Designing a minibinder against the amidase AmpD

The target is the bacterial 1,6-anhydro-N-acetylmuramyl-L-alanine amidase AmpD: MLLENGWLSDITHTPSPHYDGRPNNEVPSLLVIHNISLPPGEFGGPYIDQLFTATLDPTAHPYFADISHLRVAAHCLIRRDGQTTQYVSFDERAWHAGVSVFEGRERCNDFSIGIELEGTDTLPFTTEQYHALAAITHLLMRDYPITPSRITGHSDIAPGRKTDPGPAFDWDGYHRLLQENWTENKGSLDQ

The starting binder has 65 residues: SPRRIFRILSRFLNHEELELMQDFLMRFERGESPEELLKFMEKNLRRFNPRFRRIMFQFYRELIK

Folding the sequences together gives this model.
Amino acid sequence: MLLENGWLSDITHTPSPHYDGRPNNEVPSLLVIHNISLPPGEFGGPYIDQLFTATLDPTAHPYFADISHLRVAAHCLIRRDGQTTQYVSFDERAWHAGVSVFEGRERCNDFSIGIELEGTDTLPFTTEQYHALAAITHLLMRDYPITPSRITGHSDIAPGRKTDPGPAFDWDGYHRLLQENWTENKGSLDQ
Amino acid sequence: SPRRIFRILSRFLNHEELELMQDFLMRFERGESPEELLKFMEKNLRRFNPRFRRIMFQFYRELIK
């Protein structure tokens, strides 16, 4: 897996219209972790892709009537089995954070990357999801000014409004994966 | 109804406005008081244009009648 021009190689690309240019062509410097399931608590269906690409049928489920016209997308979705879809170039502003603040700066969409993990606040995420997330994060930290202190949860930037990725997200385990020494010469495929 | 009004307005609002209005409606539906709803608006509306702020306060007034 490589990162070129803001797109990951060797994964599914499903371009979303729910993005625009970053103000002043700012380079992203924050990574925001989310969770999502559509319908709530259900996995594997087409509905997350459909929400992010503006094709969600409002009549397909009672919950969808209230959300199908929202203009939202994350940059990536990581399914329960670790399968990853990218919807927006990391160089572009995806509309994922909503009303938000990080270290006193508002409008976190302007300077952040959003990654969704398929899941809920309380169901443990899978080993495959943590490995996929860590692999992507290593590429982001290599190519963008994103340090471990600039990786946060949606609930942290939208307190009282959002709860994801929730208490089931193993921050300590995730950070341990990020502490592994990784260079092009030491990548797991080269070893 | 409030959800019908939200659906009609959705065509004319940007993504941040839509997210805020939906969050506001969900807070109302789960029983937040007029005082709690007003605090939510005062905290979150400062960055929005005056037109959207007026829409939100008018919506608030209709909900608390």

The site on the target includes a helical stretch from Tyr63 to Ile67, the adjoining loop from His69 to Arg71, a region running from Trp95 to Asn109, and a loop from Pro159 to Lys162. Nothing here is measured: all structures and binding effects are computational predictions.

Each round makes replacements in the reference, the best design so far, and is compared with it. Replaced residues always belong to the binder. The starting design is the first reference, and it has no reliable placement on the target.

What happens with Ser10Trp, in the first helix, and Asn14Gln, in the following loop? Neither original residue has a known partner. The variant ranks lower and is set aside. It also lacks a dependable placement, so there are no contacts to explain the difference.

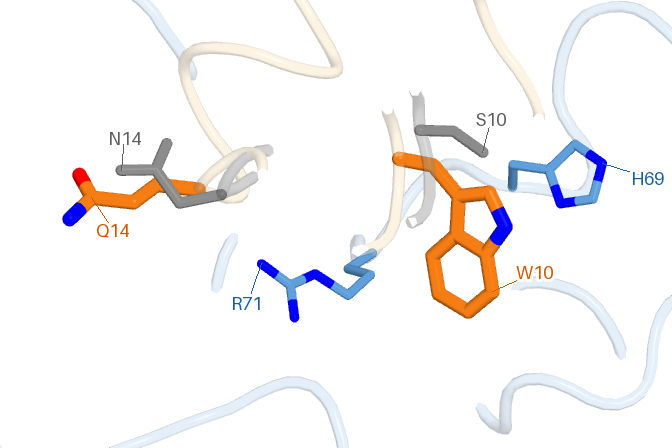
Ser10Trp and Asn14Gln near His69 and Arg71, with old side chains in gray, new ones in orange and target residues in blue. The close-ups each come from a single predicted structure, whose polar contacts are dashed; a bond that most other predictions lack is treated as absent in the text.

What does Leu9Ile do in the first helix, where Leu9 likewise has no known partner? It is computed to be favorable, and this design becomes the reference. The binder now has a placement on the target, but Ile9 makes no lasting contact with it, so any effect is presumably indirect.

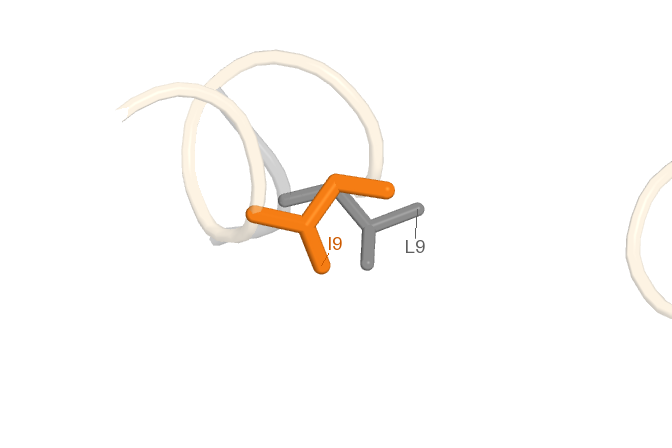
Leu9Ile, with no target residue close enough to be drawn.

How does Leu18Gln fare in the second helix, where the leucine rests against the target's Arg71? The modelled interface improves, and Gln18 is carried forward. It keeps that contact and adds hydrogen bonds to the backbone of the target's His69 and Arg71. An amide can pair with exposed loop backbone as leucine cannot, which probably explains the gain. Meanwhile the binder's Arg7 gains a salt bridge to the target's Asp66, and its Arg3 loses contact there.

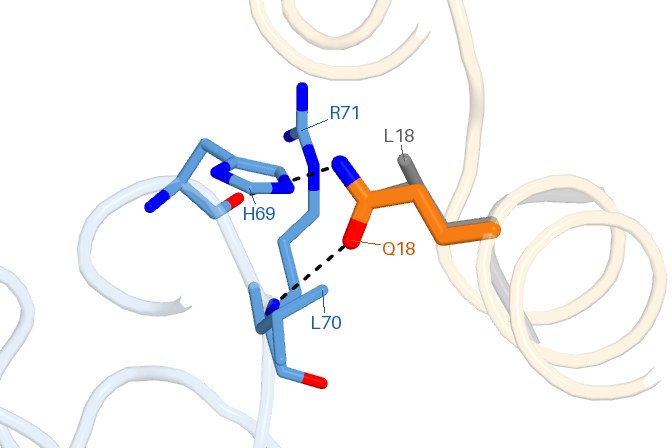
Leu18Gln beside the target's His69, Leu70 and Arg71.

What follows from Arg4Glu, Glu19Lys and Arg30Lys together? Arg4, in the first helix, has no steady partner. In the second helix, Glu19 lies against the target's Gly98 and hydrogen-bonds to Asn109, while Arg30 bonds to the backbone of Gly160. The variant ranks far lower and is dropped. It can no longer be placed reliably. A positive charge at 19, near the target's Arg161, is a plausible cause, though the replacements cannot be separated.

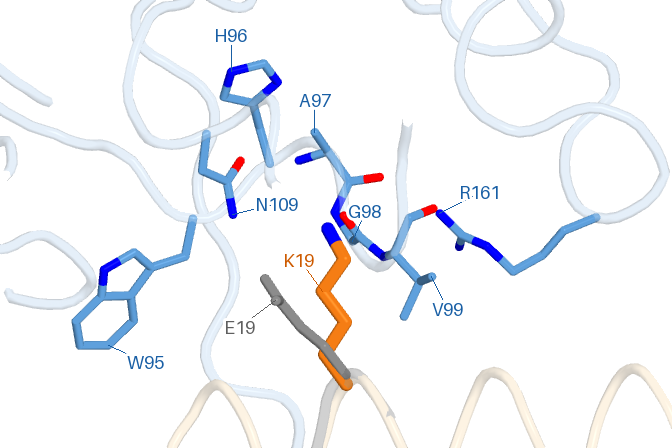
Glu19Lys laid onto the earlier design's pose, near the target's Trp95, Gly98, Val99, Asn109 and Arg161.

What about His15Val, Gln18Leu and Arg30Tyr, all in the second helix? His15 leans on the target's Trp95, Gln18 bonds to the backbone of His69 and Arg71, and Arg30 to that of Gly160. The combination is predicted to be very harmful, so the reference stays. No convincing binding position remains. An earlier reference holds its position with Leu18, so the replacements at 15 or 30 probably contribute.

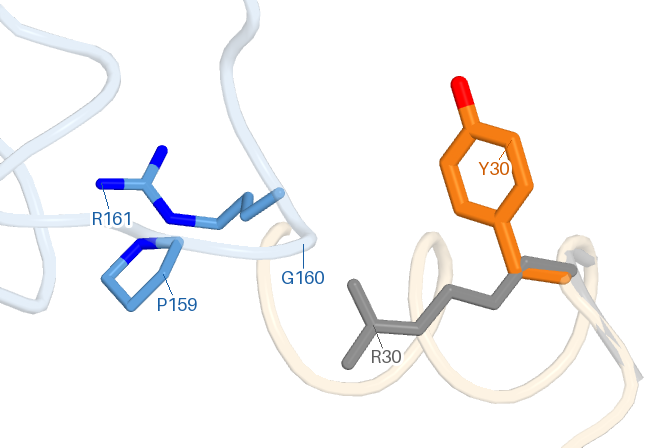
Arg30Tyr laid onto the earlier design's pose, by the target's Pro159, Gly160 and Arg161.

What is the effect of Gln22Phe with Glu32Ala? Gln22, in the second helix, touches the target's Leu70, and Glu32 sits in a loop without a steady partner. The modelled interface deteriorates, and neither is kept. Phe22 meets the target's Ile67, but the binder shifts: its Phe6 loses Leu70, and its Arg7 and Ser10 lose His69. These losses may outweigh the gains, which include a salt bridge from the binder's Arg3 to Asp66.

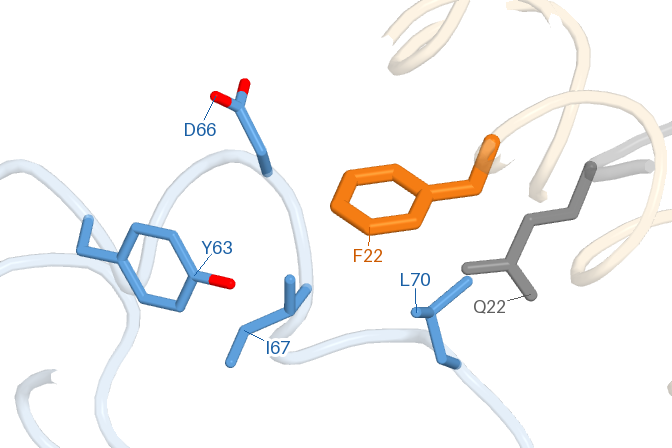
Gln22Phe among the target's Tyr63, Asp66, Ile67 and Leu70.

How do Glu19Met and Arg30Lys compare with the reference? The original residues engage the target's Gly98 and Asn109, and its Gly160, respectively. This pair is computed to be strongly unfavorable and is discarded. The binder's placement becomes uncertain. Removing the acid at 19 may be responsible, but Arg30Lys accompanies both Lys19 and Met19 and remains a suspect.

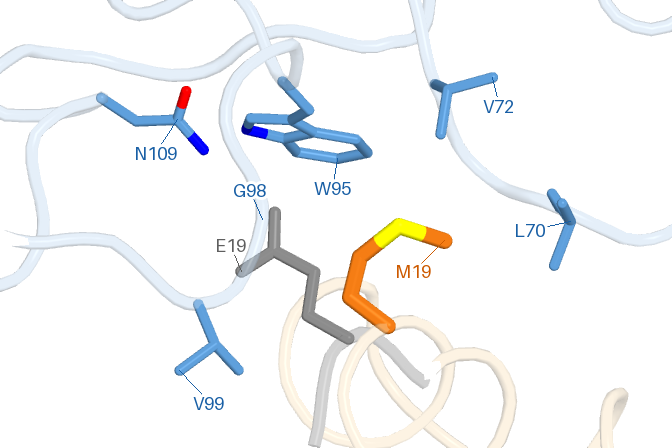
Glu19Met near the target's Leu70, Trp95, Gly98, Val99 and Asn109.

What comes of Phe6Tyr, Glu19Asp and Phe40Leu? Phe6, in the first helix, rests on the target's His69 and Leu70, Glu19 meets Gly98 and Asn109, and Phe40, in the third helix, has no steady partner. The design ranks higher, and all three enter the reference. The binder shifts, and Tyr6 stays against His69 while bonding to the backbone of Asp66. Asp19 keeps Gly98, bonds to the backbone of Val99 and forms salt bridges with Arg161 and Lys162. The added hydroxyl and the shorter acid both seem to suit their surroundings, although neither is tested alone.

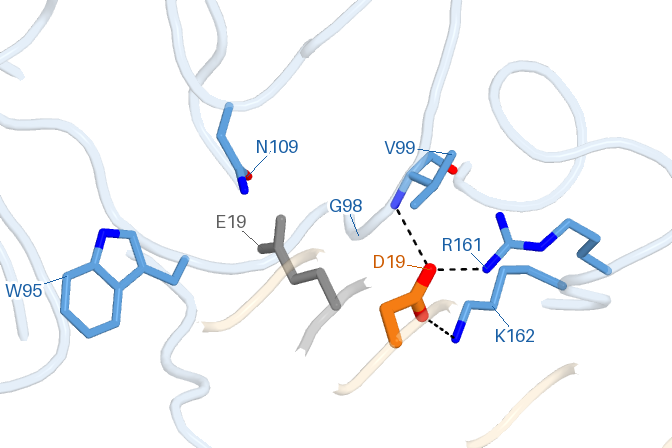
Glu19Asp with the target's Trp95, Gly98, Val99, Asn109, Arg161 and Lys162.

What do Leu13Ala and Gln18Glu bring? Leu13, in a loop, bonds through its backbone to the target's Arg71, while Gln18 touches Leu70 and bonds to the backbone of His69 and Arg71. The variant ranks much lower and is not retained. It has no trustworthy placement. Glutamate has glutamine's shape but cannot donate hydrogen bonds to backbone carbonyls, which may be the problem.

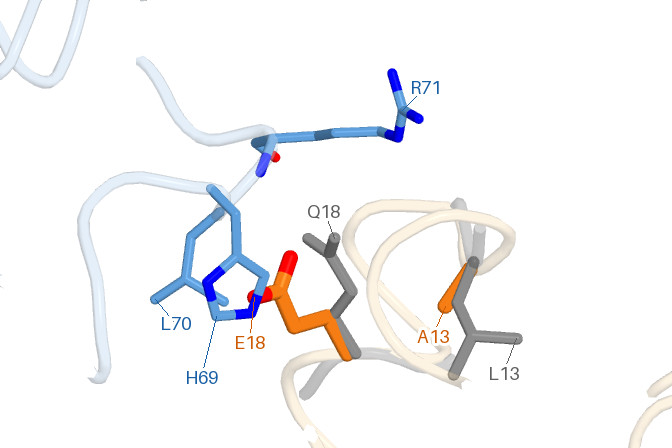
Gln18Glu and Leu13Ala laid onto the earlier design's pose, beside the target's His69, Leu70 and Arg71.

What does Leu13Gly do by itself, at this same backbone link to the target's Arg71? It is predicted to be harmless, with no clear gain, so Leu13 stays. Gly13 only grazes Arg71, and contacts elsewhere are both gained and lost. The leucine side chain appears dispensable, which points toward Gln18Glu as the likelier trouble in the previous round.

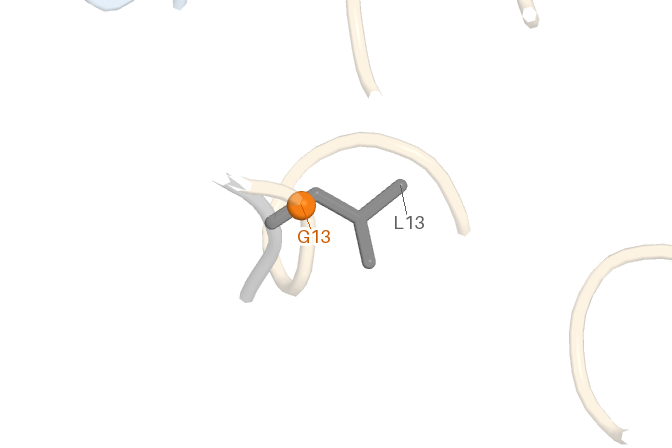
Leu13Gly, with no target residue within drawing range.

How does the binder respond to Asp19Glu and Phe48Leu? Asp19 engages the target's Gly98, Val99, Arg161 and Lys162, and Phe48, in a loop, just brushes Val99. The modelled interface deteriorates sharply, and the reference stands. Glu19 returns to Asn109 without the salt bridges, and Leu48 has no steady partner. The binder shifts, and its Arg3 and Tyr6 let go of the target's Asp66. Length seems to matter at 19 as well as charge, though Phe48Leu may share the blame.

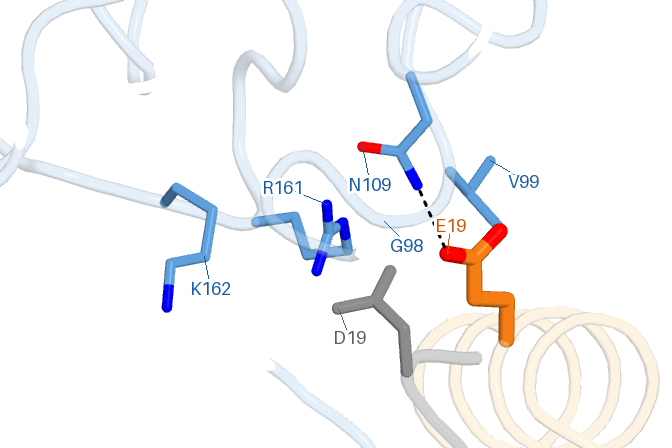
Asp19Glu near the target's Gly98, Val99, Asn109, Arg161 and Lys162.

What happens with Arg27Ala, where the second helix hydrogen-bonds to the backbone of the target's Gly160? The replacement is computed to be unfavorable, and Arg27 remains. Ala27 makes no lasting contact, suggesting that a long hydrogen-bond donor is useful for reaching this loop.

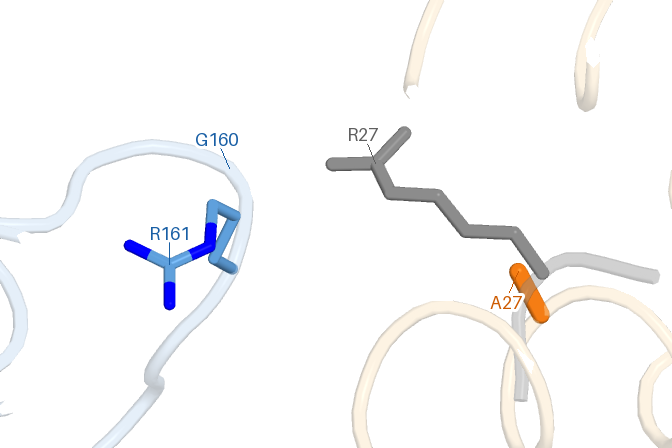
Arg27Ala facing the target's Gly160 and Arg161.

What results from Asp19Asn with Arg47Lys? Asp19 pairs with the target's Arg161 and Lys162, and Arg47, in a loop, forms a salt bridge with Glu106. Together they are predicted to be very harmful and are left behind. The binder loses its defined position. Lysine preserves the charge at 47, whereas asparagine removes it at 19, so the missing acid is the more likely cause.

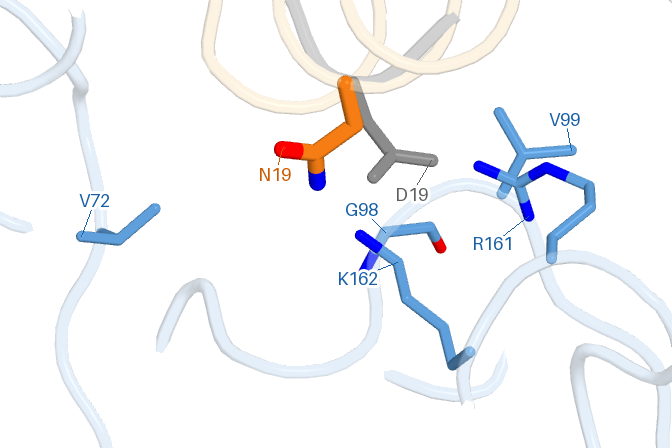
Asp19Asn laid onto the earlier design's pose, near the target's Gly98, Val99, Arg161 and Lys162.

How do Gln22Phe and Leu25Phe fare in the second helix? Gln22 now only skims the target's Asp66, Ile67 and Leu70, and Leu25 has no steady partner. The modelled interface improves, and both are adopted. Phe22 lies against Ile67 and Leu70, a fitting patch for a hydrophobic ring, while Phe25 grazes Asp66. The binder's Arg11 and His15 lose hydrogen bonds to the target's Arg71. Since Gln22Phe ranks lower when paired with Glu32Ala in an earlier reference, its value probably depends on the surrounding sequence.

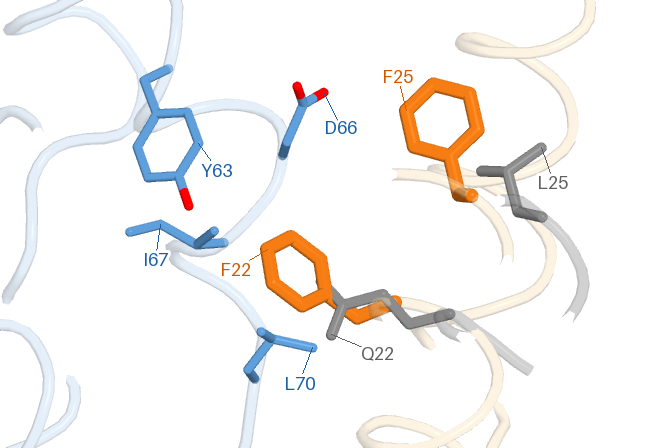
Gln22Phe and Leu25Phe by the target's Tyr63, Asp66, Ile67 and Leu70.

What about Arg47Gln and Gln58Asp? Arg47 touches the target's Val99 and pairs with Glu106, but also lies near the like-charged Arg107. Gln58, in the fourth helix, has no steady partner. The pair is predicted to be helpful and is kept. Gln47 rests against Val99 and Arg107 and makes a backbone hydrogen bond with Arg107, while Asp58 stays out of contact. Relief of repulsion may outweigh the lost salt bridge, although Asp58 could help indirectly.

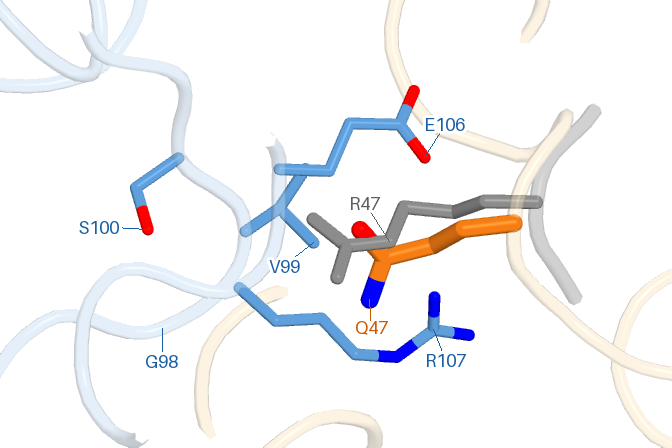
Arg47Gln near the target's Val99, Glu106 and Arg107.

This design is the best overall, ranking far above the start with a confidently predicted interface. It carries Phe6Tyr, Leu9Ile, Leu18Gln, Glu19Asp, Gln22Phe, Leu25Phe, Phe40Leu, Arg47Gln and Gln58Asp.

Its sequence is: SPRRIYRIISRFLNHEEQDLMFDFFMRFERGESPEELLKLMEKNLRQFNPRFRRIMFDFYRELIK

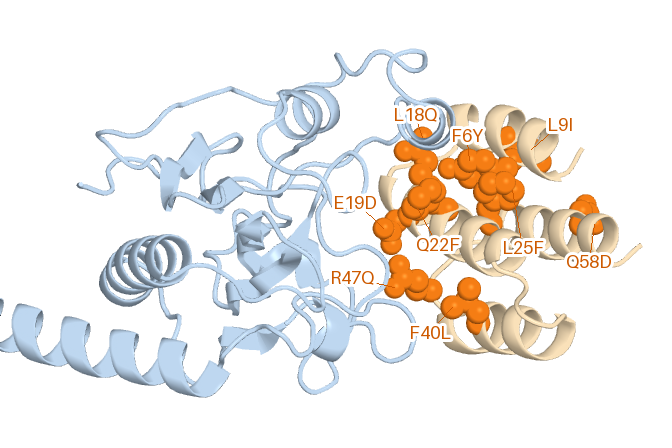
The whole final complex, with the target pale blue, the binder pale orange and side chains that differ from the start as orange spheres.

The predictions favor a binder whose second helix carries much of the interface. They favor an amide at 18 for the target's backbone around Arg71, and a long donor at 27 for the backbone at Gly160. With less certainty, because these come from combined replacements, they favor a short acid at 19 for Arg161 and Lys162, and an aromatic ring at 22 for Ile67 and Leu70. The binder's Asp23 also pairs with Arg161 and Lys162, and its His15 rests on Trp95.

On one flank, the preferred design presents Arg3, Tyr6 and Arg7 to the target's Asp66, and Ser10 to His69. On the other, a neutral Gln47 sits beside the target's Arg107, the binder's Arg46 pairs with Glu106, and its Phe48 covers Val99. The predictions argue against leucine at 18 and alanine at 27. More tentatively, they discourage an acid at 18, a neutral, positive or longer side chain at 19, and replacing Arg30.